Q: A phenylalanine sits in a loop of this target, just ahead of a strand. The protein is a PAS domain-containing protein from Alphaproteobacteria, possibly one domain of it, and its partner is a 76-residue minibinder.

Target: MSIDIADLFDGSAAAPTADRRITNRLMESWARADRDRFPSWASLQNHDLGDDWNWIFVVDLARSVGFPCFTFLGDKLAKLSDVYLSGSEDWTVSLLEKVTNDVFDAAAVEGPLDRDDVLTLCDGRRLLVRAVTLPLADDGQIISHAIGAVNGRFATNAKARLVAIK

Starting binder: SEEEVKENRERLSDALGIEPDEKNAKIIVVVQDGKITVYYSSKKKSNKVDLDSEKEDVVTPEQKKKARKLLEEILQ

In silico complex, binder last:
């Protein structure tokens, strides 16, 4: 079953608090987590992030040998595998691939990585994306995982809305 | 190592029946709640494969068995 991703992003429980994006809430949760050098996945998974968990992923860096290996993938992020970006070749890239493309970079910089992007979907819609990726360490010292969150909103064309839709 | 990474990706691609001209396909593996799901893009579409389902879809049950055995070996 394909779900219109506009319903996924617009129907989010976090939508009413635009100043408190899912990415900011995860970063706050990560920052306050009990830790040595870095918090563990075991500790952070006990935090009550409610529906935000649907937009969160956790990659197991030690097991990512040839491909990203996720130990947690939020349900709404998983549905992004059905959404395609506009490409320059006959190659199709899913939105899930795109928003998780740099999951290893947080480990390399040993700290939070925050980024914004504007993505054009295969159907022409433009999606404004903010993503954060944060390192985790099972032993509190050596980075073993990365946790990330994704927030997205469609760009609105007010003129097109008045004329073309319906 | 770079060679080990490339070998693992190629072995998994072969097990899933990904055609040789699609070797640039990105592969994502999810291991959650005792289940393995594989996502990969091919030309013109993305594919989702539940390795714990007997349902034939993009890959055959035999291909799923091969991929799961390989991943259990790689992921230890």
């Amino acid at each position: 079953m394909s779900i219109d991703i506009a319903d996924l992003f617009d129907g989010s429980a976090a939508a009413p608090t635009a100043d408190r994006r899912i990415t900011n809430r995860l970063m706050e949760s990560w920052a306050r987590a009990d830790r040595d050098r870095f918090p563990s996945w075991a500790s952070l998974q006990n935090h009550d992030l409610g529906d935000d968990w649907n937009w969160i992923f956790v990659v197991d860096l030690a097991r990512s040998v040839g491909f990203p290996c996720f130990t947690f993938l939020g349900d709404k992020l998983a549905k992004l595998s059905d959404v395609y970006l506009s490409g320059s070749e006959d190659w199709t890239v899913s939105l899930l691939e795109k928003v998780t493309n740099d999951v290893f970079d947080a480990a390399a910089v040993e700290g939070p990585l925050d980024r914004d992007d504007v993505l054009t979907l295969c159907d022409g819609r433009r999606l404004l994306v903010r993503a954060v990726t944060l390192p985790l360490a099972d032993d509190g010292q050596i980075i073993s995982h990365a946790i990330g969150a994704v927030n997205g909103r469609f760009a609105t064309n007010a003129k097109a809305r008045l004329v073309a839709i319906k | 190592s770079e060679e080990e990474v490339k070998e693992n990706r190629e072995r998994l691609s072969d097990a899933l029946g990904i055609e040789p001209d699609e070797k640039n396909a990105k592969i994502i593996v999810v291991v959650q709640d005792g289940k393995i799901t594989v996502y990969y893009s091919s030309k013109k579409k993305s594919n989702k494969v539940d390795l714990d389902s007997e349902k034939e879809d993009v890959v055959t049950p035999e291909q799923k068995k091969k991929a799961r055995k390989l991943l259990e070996e790689i992921l230890q």

How do they meet?

A: That phenylalanine, target F67, lies against binder L12, I27, V29 and L71. The binder's first strand pairs with the target backbone at P68 and F70, and its first helix rests by target V65 and G66. All structures and binding effects here are predictions and may be mistaken. Each design is compared with the template, the best one so far.

Q: What does L71→T do, in the binder's second helix?

A: It is a predicted loss. Leucine rests against target F67, whereas threonine keeps no steady contact. Binder I74 now reaches F67 and K45 makes a backbone hydrogen bond to target Y84, but a shorter, more polar side chain probably covers the ring less well. The starting binder remains the template.

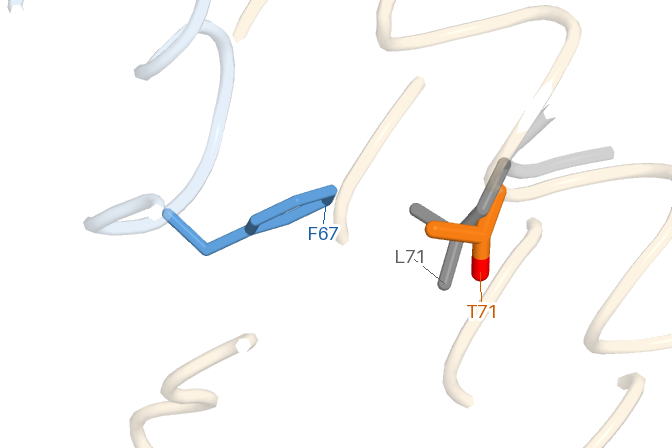
Binder L71→T beside target F67, with the old side chain gray, the new one orange and target residues blue. These views use one predicted model apiece and draw its polar contacts as dashes; the text counts only contacts that most of the models share.

Q: And S42→L in a loop, with L75→M in the second helix?

A: The pair ranks far lower and is dropped. Position 42 only grazes the target either way. Methionine retains leucine's packing against target R63 and C69, but the backbone hydrogen bond to R63 disappears. New contacts, from binder V31 to target C69 and binder I74 to target V65, do not compensate. The missing bond may matter, though either edit could be responsible.

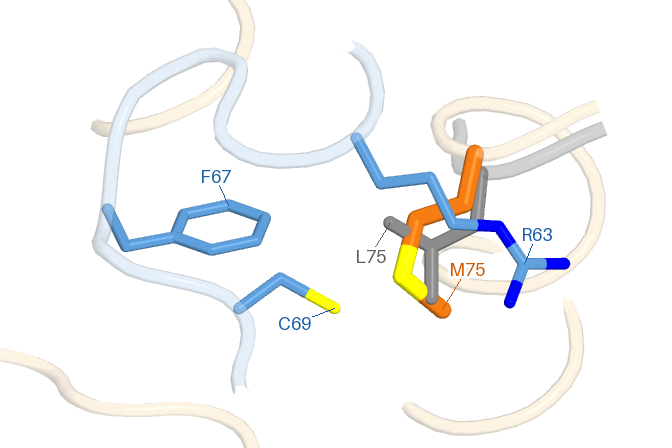
Binder L75→M with target R63, F67 and C69.

Q: What about S46→I in the third strand, with L75→R?

A: Predicted binding is greatly reduced, so neither is kept. Isoleucine still lies against target Y84 and adds a backbone hydrogen bond to it. Arginine keeps the bond to target R63, but leaves C69 and brings its positive charge close to that of R63. Binder Y39 also loses target L73. Repulsion is a plausible cause, although the edits are not separated.

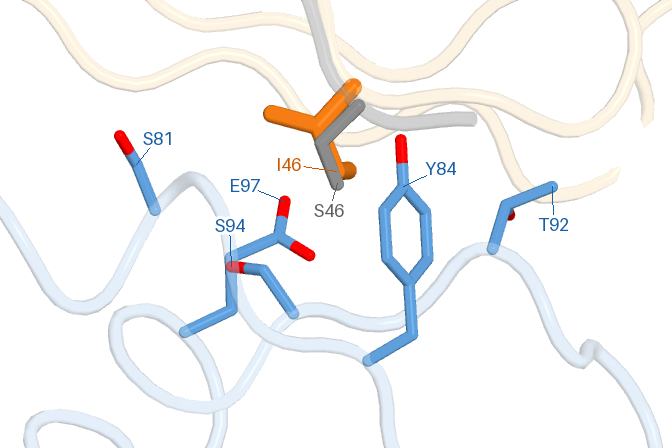
Binder S46→I with target S81, Y84, T92, S94 and E97.

Q: How does E22→D in a loop fare with V30→N in the first strand?

A: The combination is computed to be unfavorable, and the template stays. Either acid at 22 merely brushes target W91. Valine at 30 touches both target F70 and L73, while asparagine holds only F70. A polar amide probably suits this hydrophobic patch poorly, though E22→D may contribute.

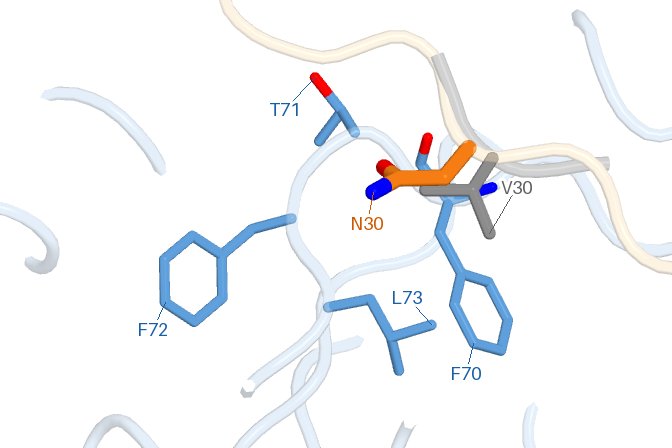
Binder V30→N with target F70, T71, F72 and L73.

Q: What happens with V5→K in the first helix?

A: This is a predicted gain, and it becomes the template. Both side chains lie against target V65 and G66, so the contacts do not explain it. Lysine favors a helix more than valine does and can pack with its carbon chain while its tip stays in water, which may help.

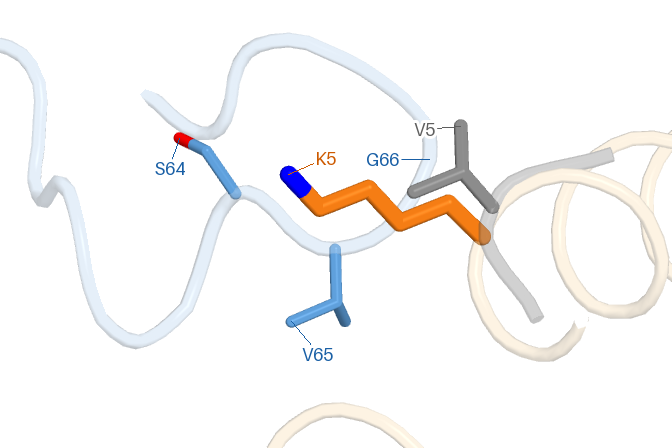
Binder V5→K with target S64, V65 and G66.

Q: Suppose that becomes K5→E, along with binder Q63→H in the second helix?

A: Predicted binding is essentially unchanged, and the template keeps K5. Glutamate touches the same V65 and G66, and binder E4 now meets V65 too. Binder position 63 has no lasting contact in either form. Tolerance of the reversed charge suggests that a long, helix-friendly side chain matters more at 5 than its sign.

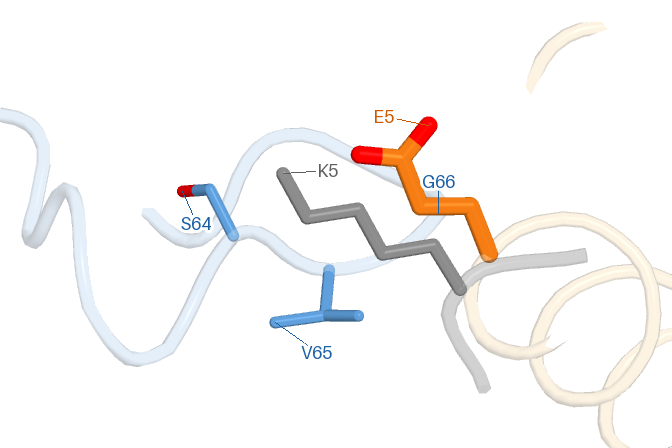
Binder K5→E with target S64, V65 and G66.

Q: What of R9→K in the first helix, with K45→G in a loop?

A: This design ranks higher, and both edits enter the template. Arginine at 9 hydrogen-bonds to the backbone of target G66, whereas lysine only skims G66 and F67. At 45, faint contact with target Y84 and T92 shrinks to Y84 alone. These contacts offer no explanation. Glycine might let the loop turn more easily, but neither edit can be credited separately.

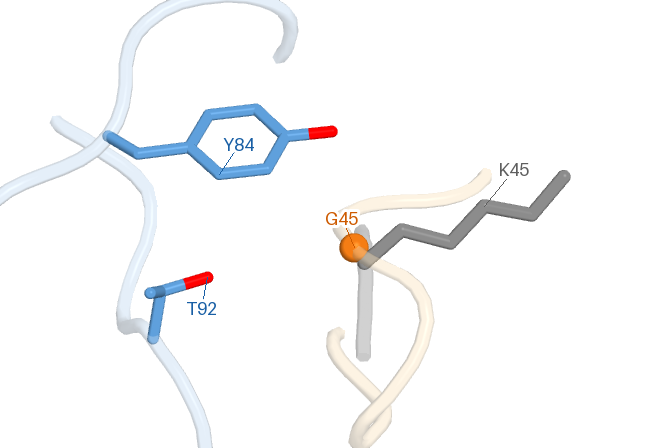
Binder K45→G with target Y84 and T92.

Q: And S41→T in the second strand?

A: It is predicted to be harmless, with no clear gain, so serine stays. In this template, serine is in light contact with the target stretch from W91 to S94 and with E97. Threonine hydrogen-bonds to E97 through both backbone and side chain. Such bonds may do little more than replace bonds to water.

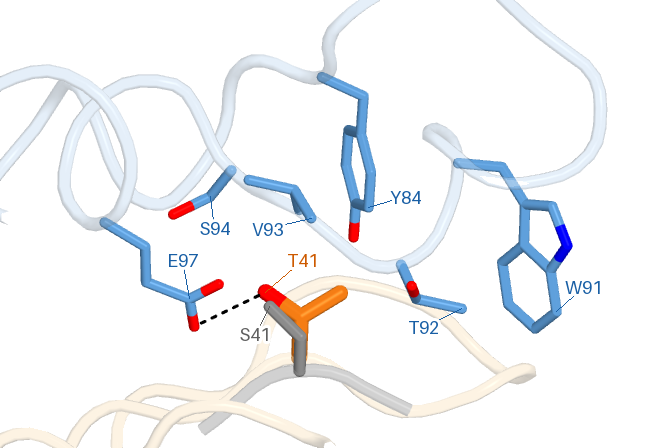
Binder S41→T with target Y84, W91, T92, V93, S94 and E97.

Q: What comes of K26→R in the first strand, with T60→S in a loop?

A: The design ranks about level with the template, which stands. Arginine lies against target E97 as lysine does, preserving a long, positive side chain beside an acid. Neither residue at 60 engages the target steadily.

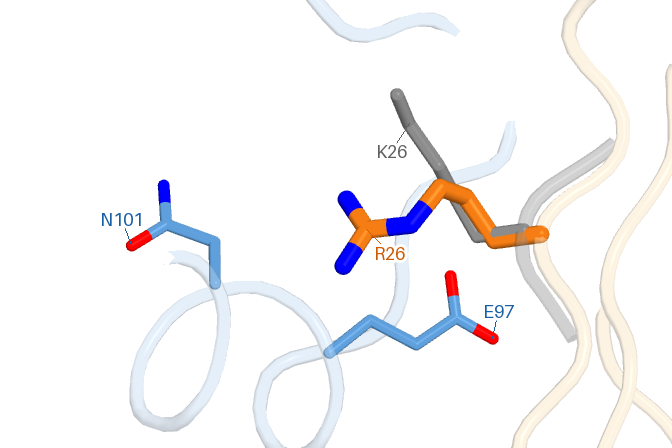
Binder K26→R with target E97 and N101.

Q: And K26→R paired with binder Q63→N?

A: Predicted binding is again about unchanged, and neither edit is adopted. Here arginine only grazes target V93 and E97, while binder position 63 still has no stable contact. Close packing at 26 therefore seems dispensable.

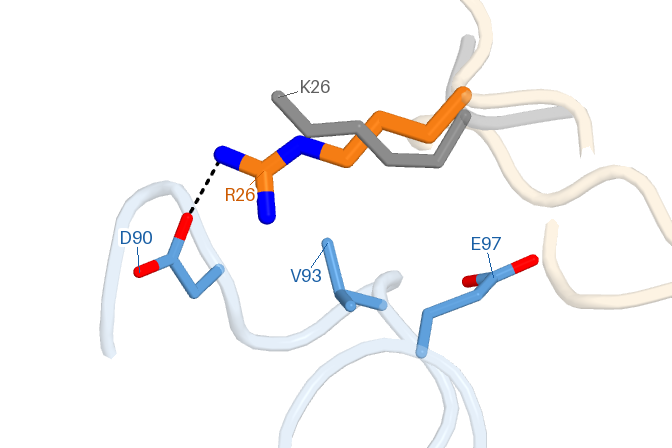
Binder K26→R with target D90, V93 and E97.

Q: What does N8→L do in the first helix?

A: It brings a large predicted loss, so asparagine is retained. Asparagine hydrogen-bonds to the backbone of target V65. Leucine can rest against V65, but its side chain cannot make that bond. Binder Q32 also loses its bond to the backbone of target L73. The amide probably satisfies the loop's backbone and helps set the binder's position.

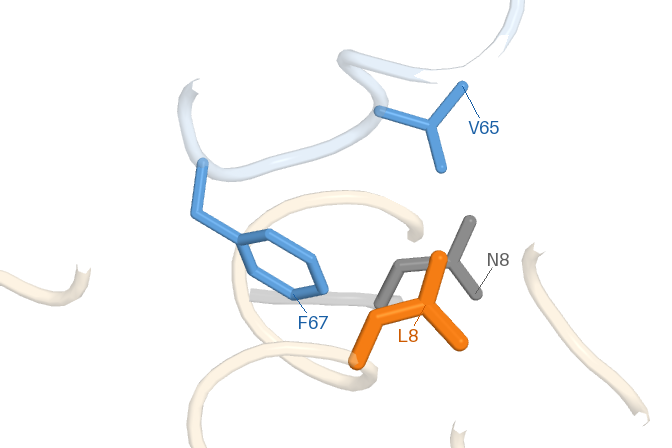
Binder N8→L with target V65 and F67.

Q: How about V31→Q in the first strand?

A: The edit is computed to be neutral and is not carried forward. The backbone pairing with target F70 persists, glutamine adds a hydrogen bond to target R63, and binder V29 gains contact with target C69. The pairing, which either residue supplies, may be what counts here.

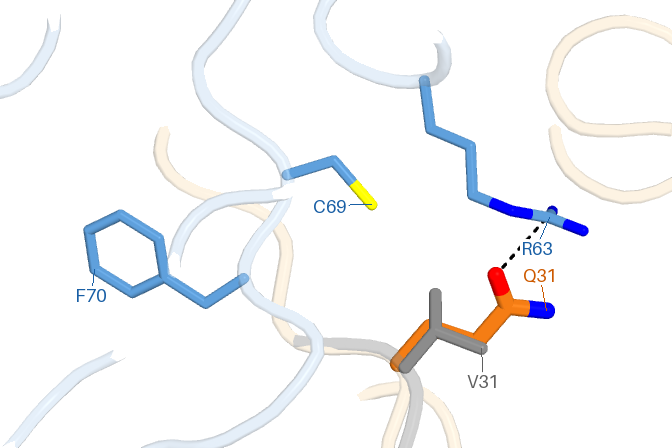
Binder V31→Q with target R63, C69 and F70.

Q: What about E22→H in the loop?

A: Predicted binding stays about the same, as does the template. Glutamate hardly reaches target W91, while histidine settles against it. Rings can pack well together, but this contact appears to add little.

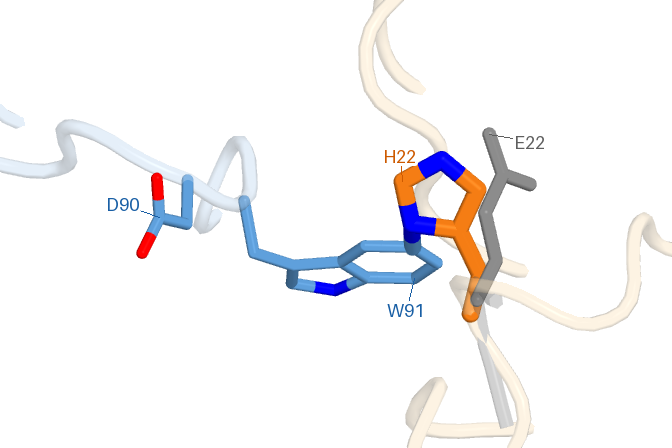
Binder E22→H with target D90 and W91.

Q: And E19→P in a loop, together with K26→R?

A: They are predicted to be harmless but no help, and are left out. Position 19 makes no steady contact as glutamate or proline, and arginine at 26 takes lysine's place against target E97. The loop seems to accept proline's rigidity.

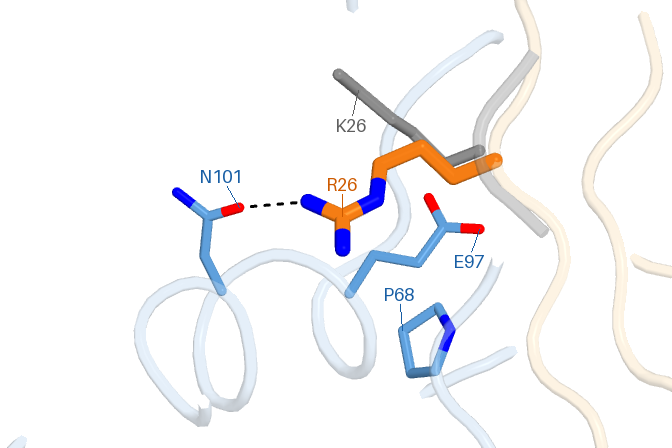
Binder K26→R with target P68, E97 and N101.

Q: What follows from L12→M in the first helix, with Q32→H in the first strand?

A: Together they rank lower and are discarded. Methionine still touches target F67, and histidine still touches target F72. However, the hydrogen bond from 32 moves from the backbone of target L73 to that of T71. That shift, or a poorer fit of methionine against the ring, could account for the predicted loss.

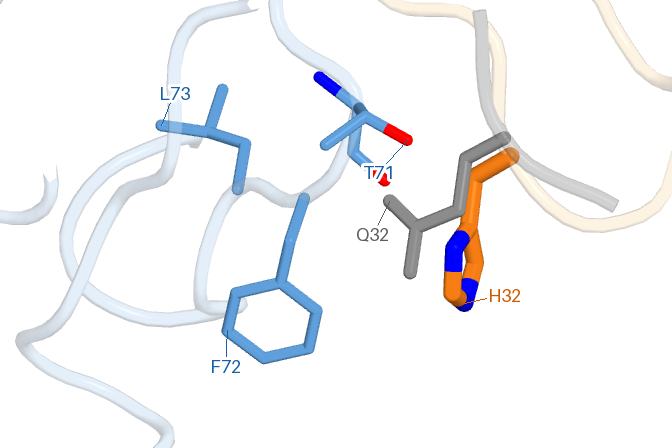
Binder Q32→H with target T71, F72 and L73.

Q: Which design is best overall?

A: The template carrying V5→K, R9→K and K45→G. It ranks higher than the start, and its interface is predicted with confidence.

Its sequence: SEEEKKENKERLSDALGIEPDEKNAKIIVVVQDGKITVYYSSKKGSNKVDLDSEKEDVVTPEQKKKARKLLEEILQ

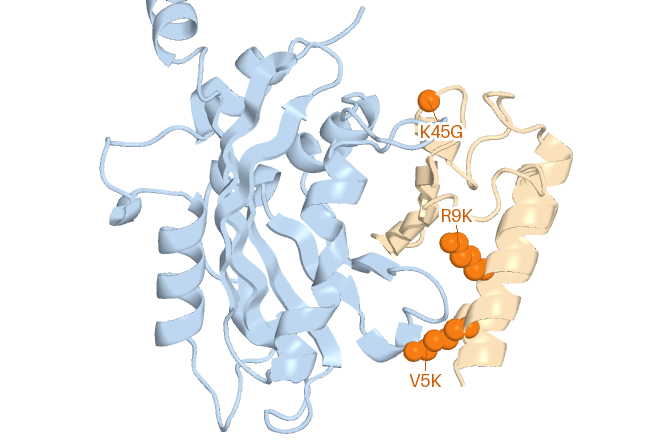
The final complex, with the target pale blue, the binder pale orange and side chains that differ from the start as orange spheres.

Q: So what does this target want from a binder?

A: The predictions favor hydrophobic cover for target F67, supplied by binder L12, V29, L71 and L75, and a strand whose V29 and V31 backbones pair with target P68 and F70. Binder N8 offers an amide to the backbone of target V65, with the clearest single-edit support of any position. Less certainly, since their edits come in pairs, they favor valine at 30 against target F70 and L73, glutamine at 32 bonding to the L73 backbone, and leucine at 75 beside target R63 and C69.

A long, helix-friendly side chain suits binder position 5, and K9 with G45 is favored as a pair. Extra contacts from binder positions 22, 31 and 41 bring no clear predicted gain. The predictions argue against trading N8's hydrogen bond for hydrophobic packing or putting a small polar residue at 71, and more tentatively against a polar residue at 30 or a positive charge at 75, next to target R63.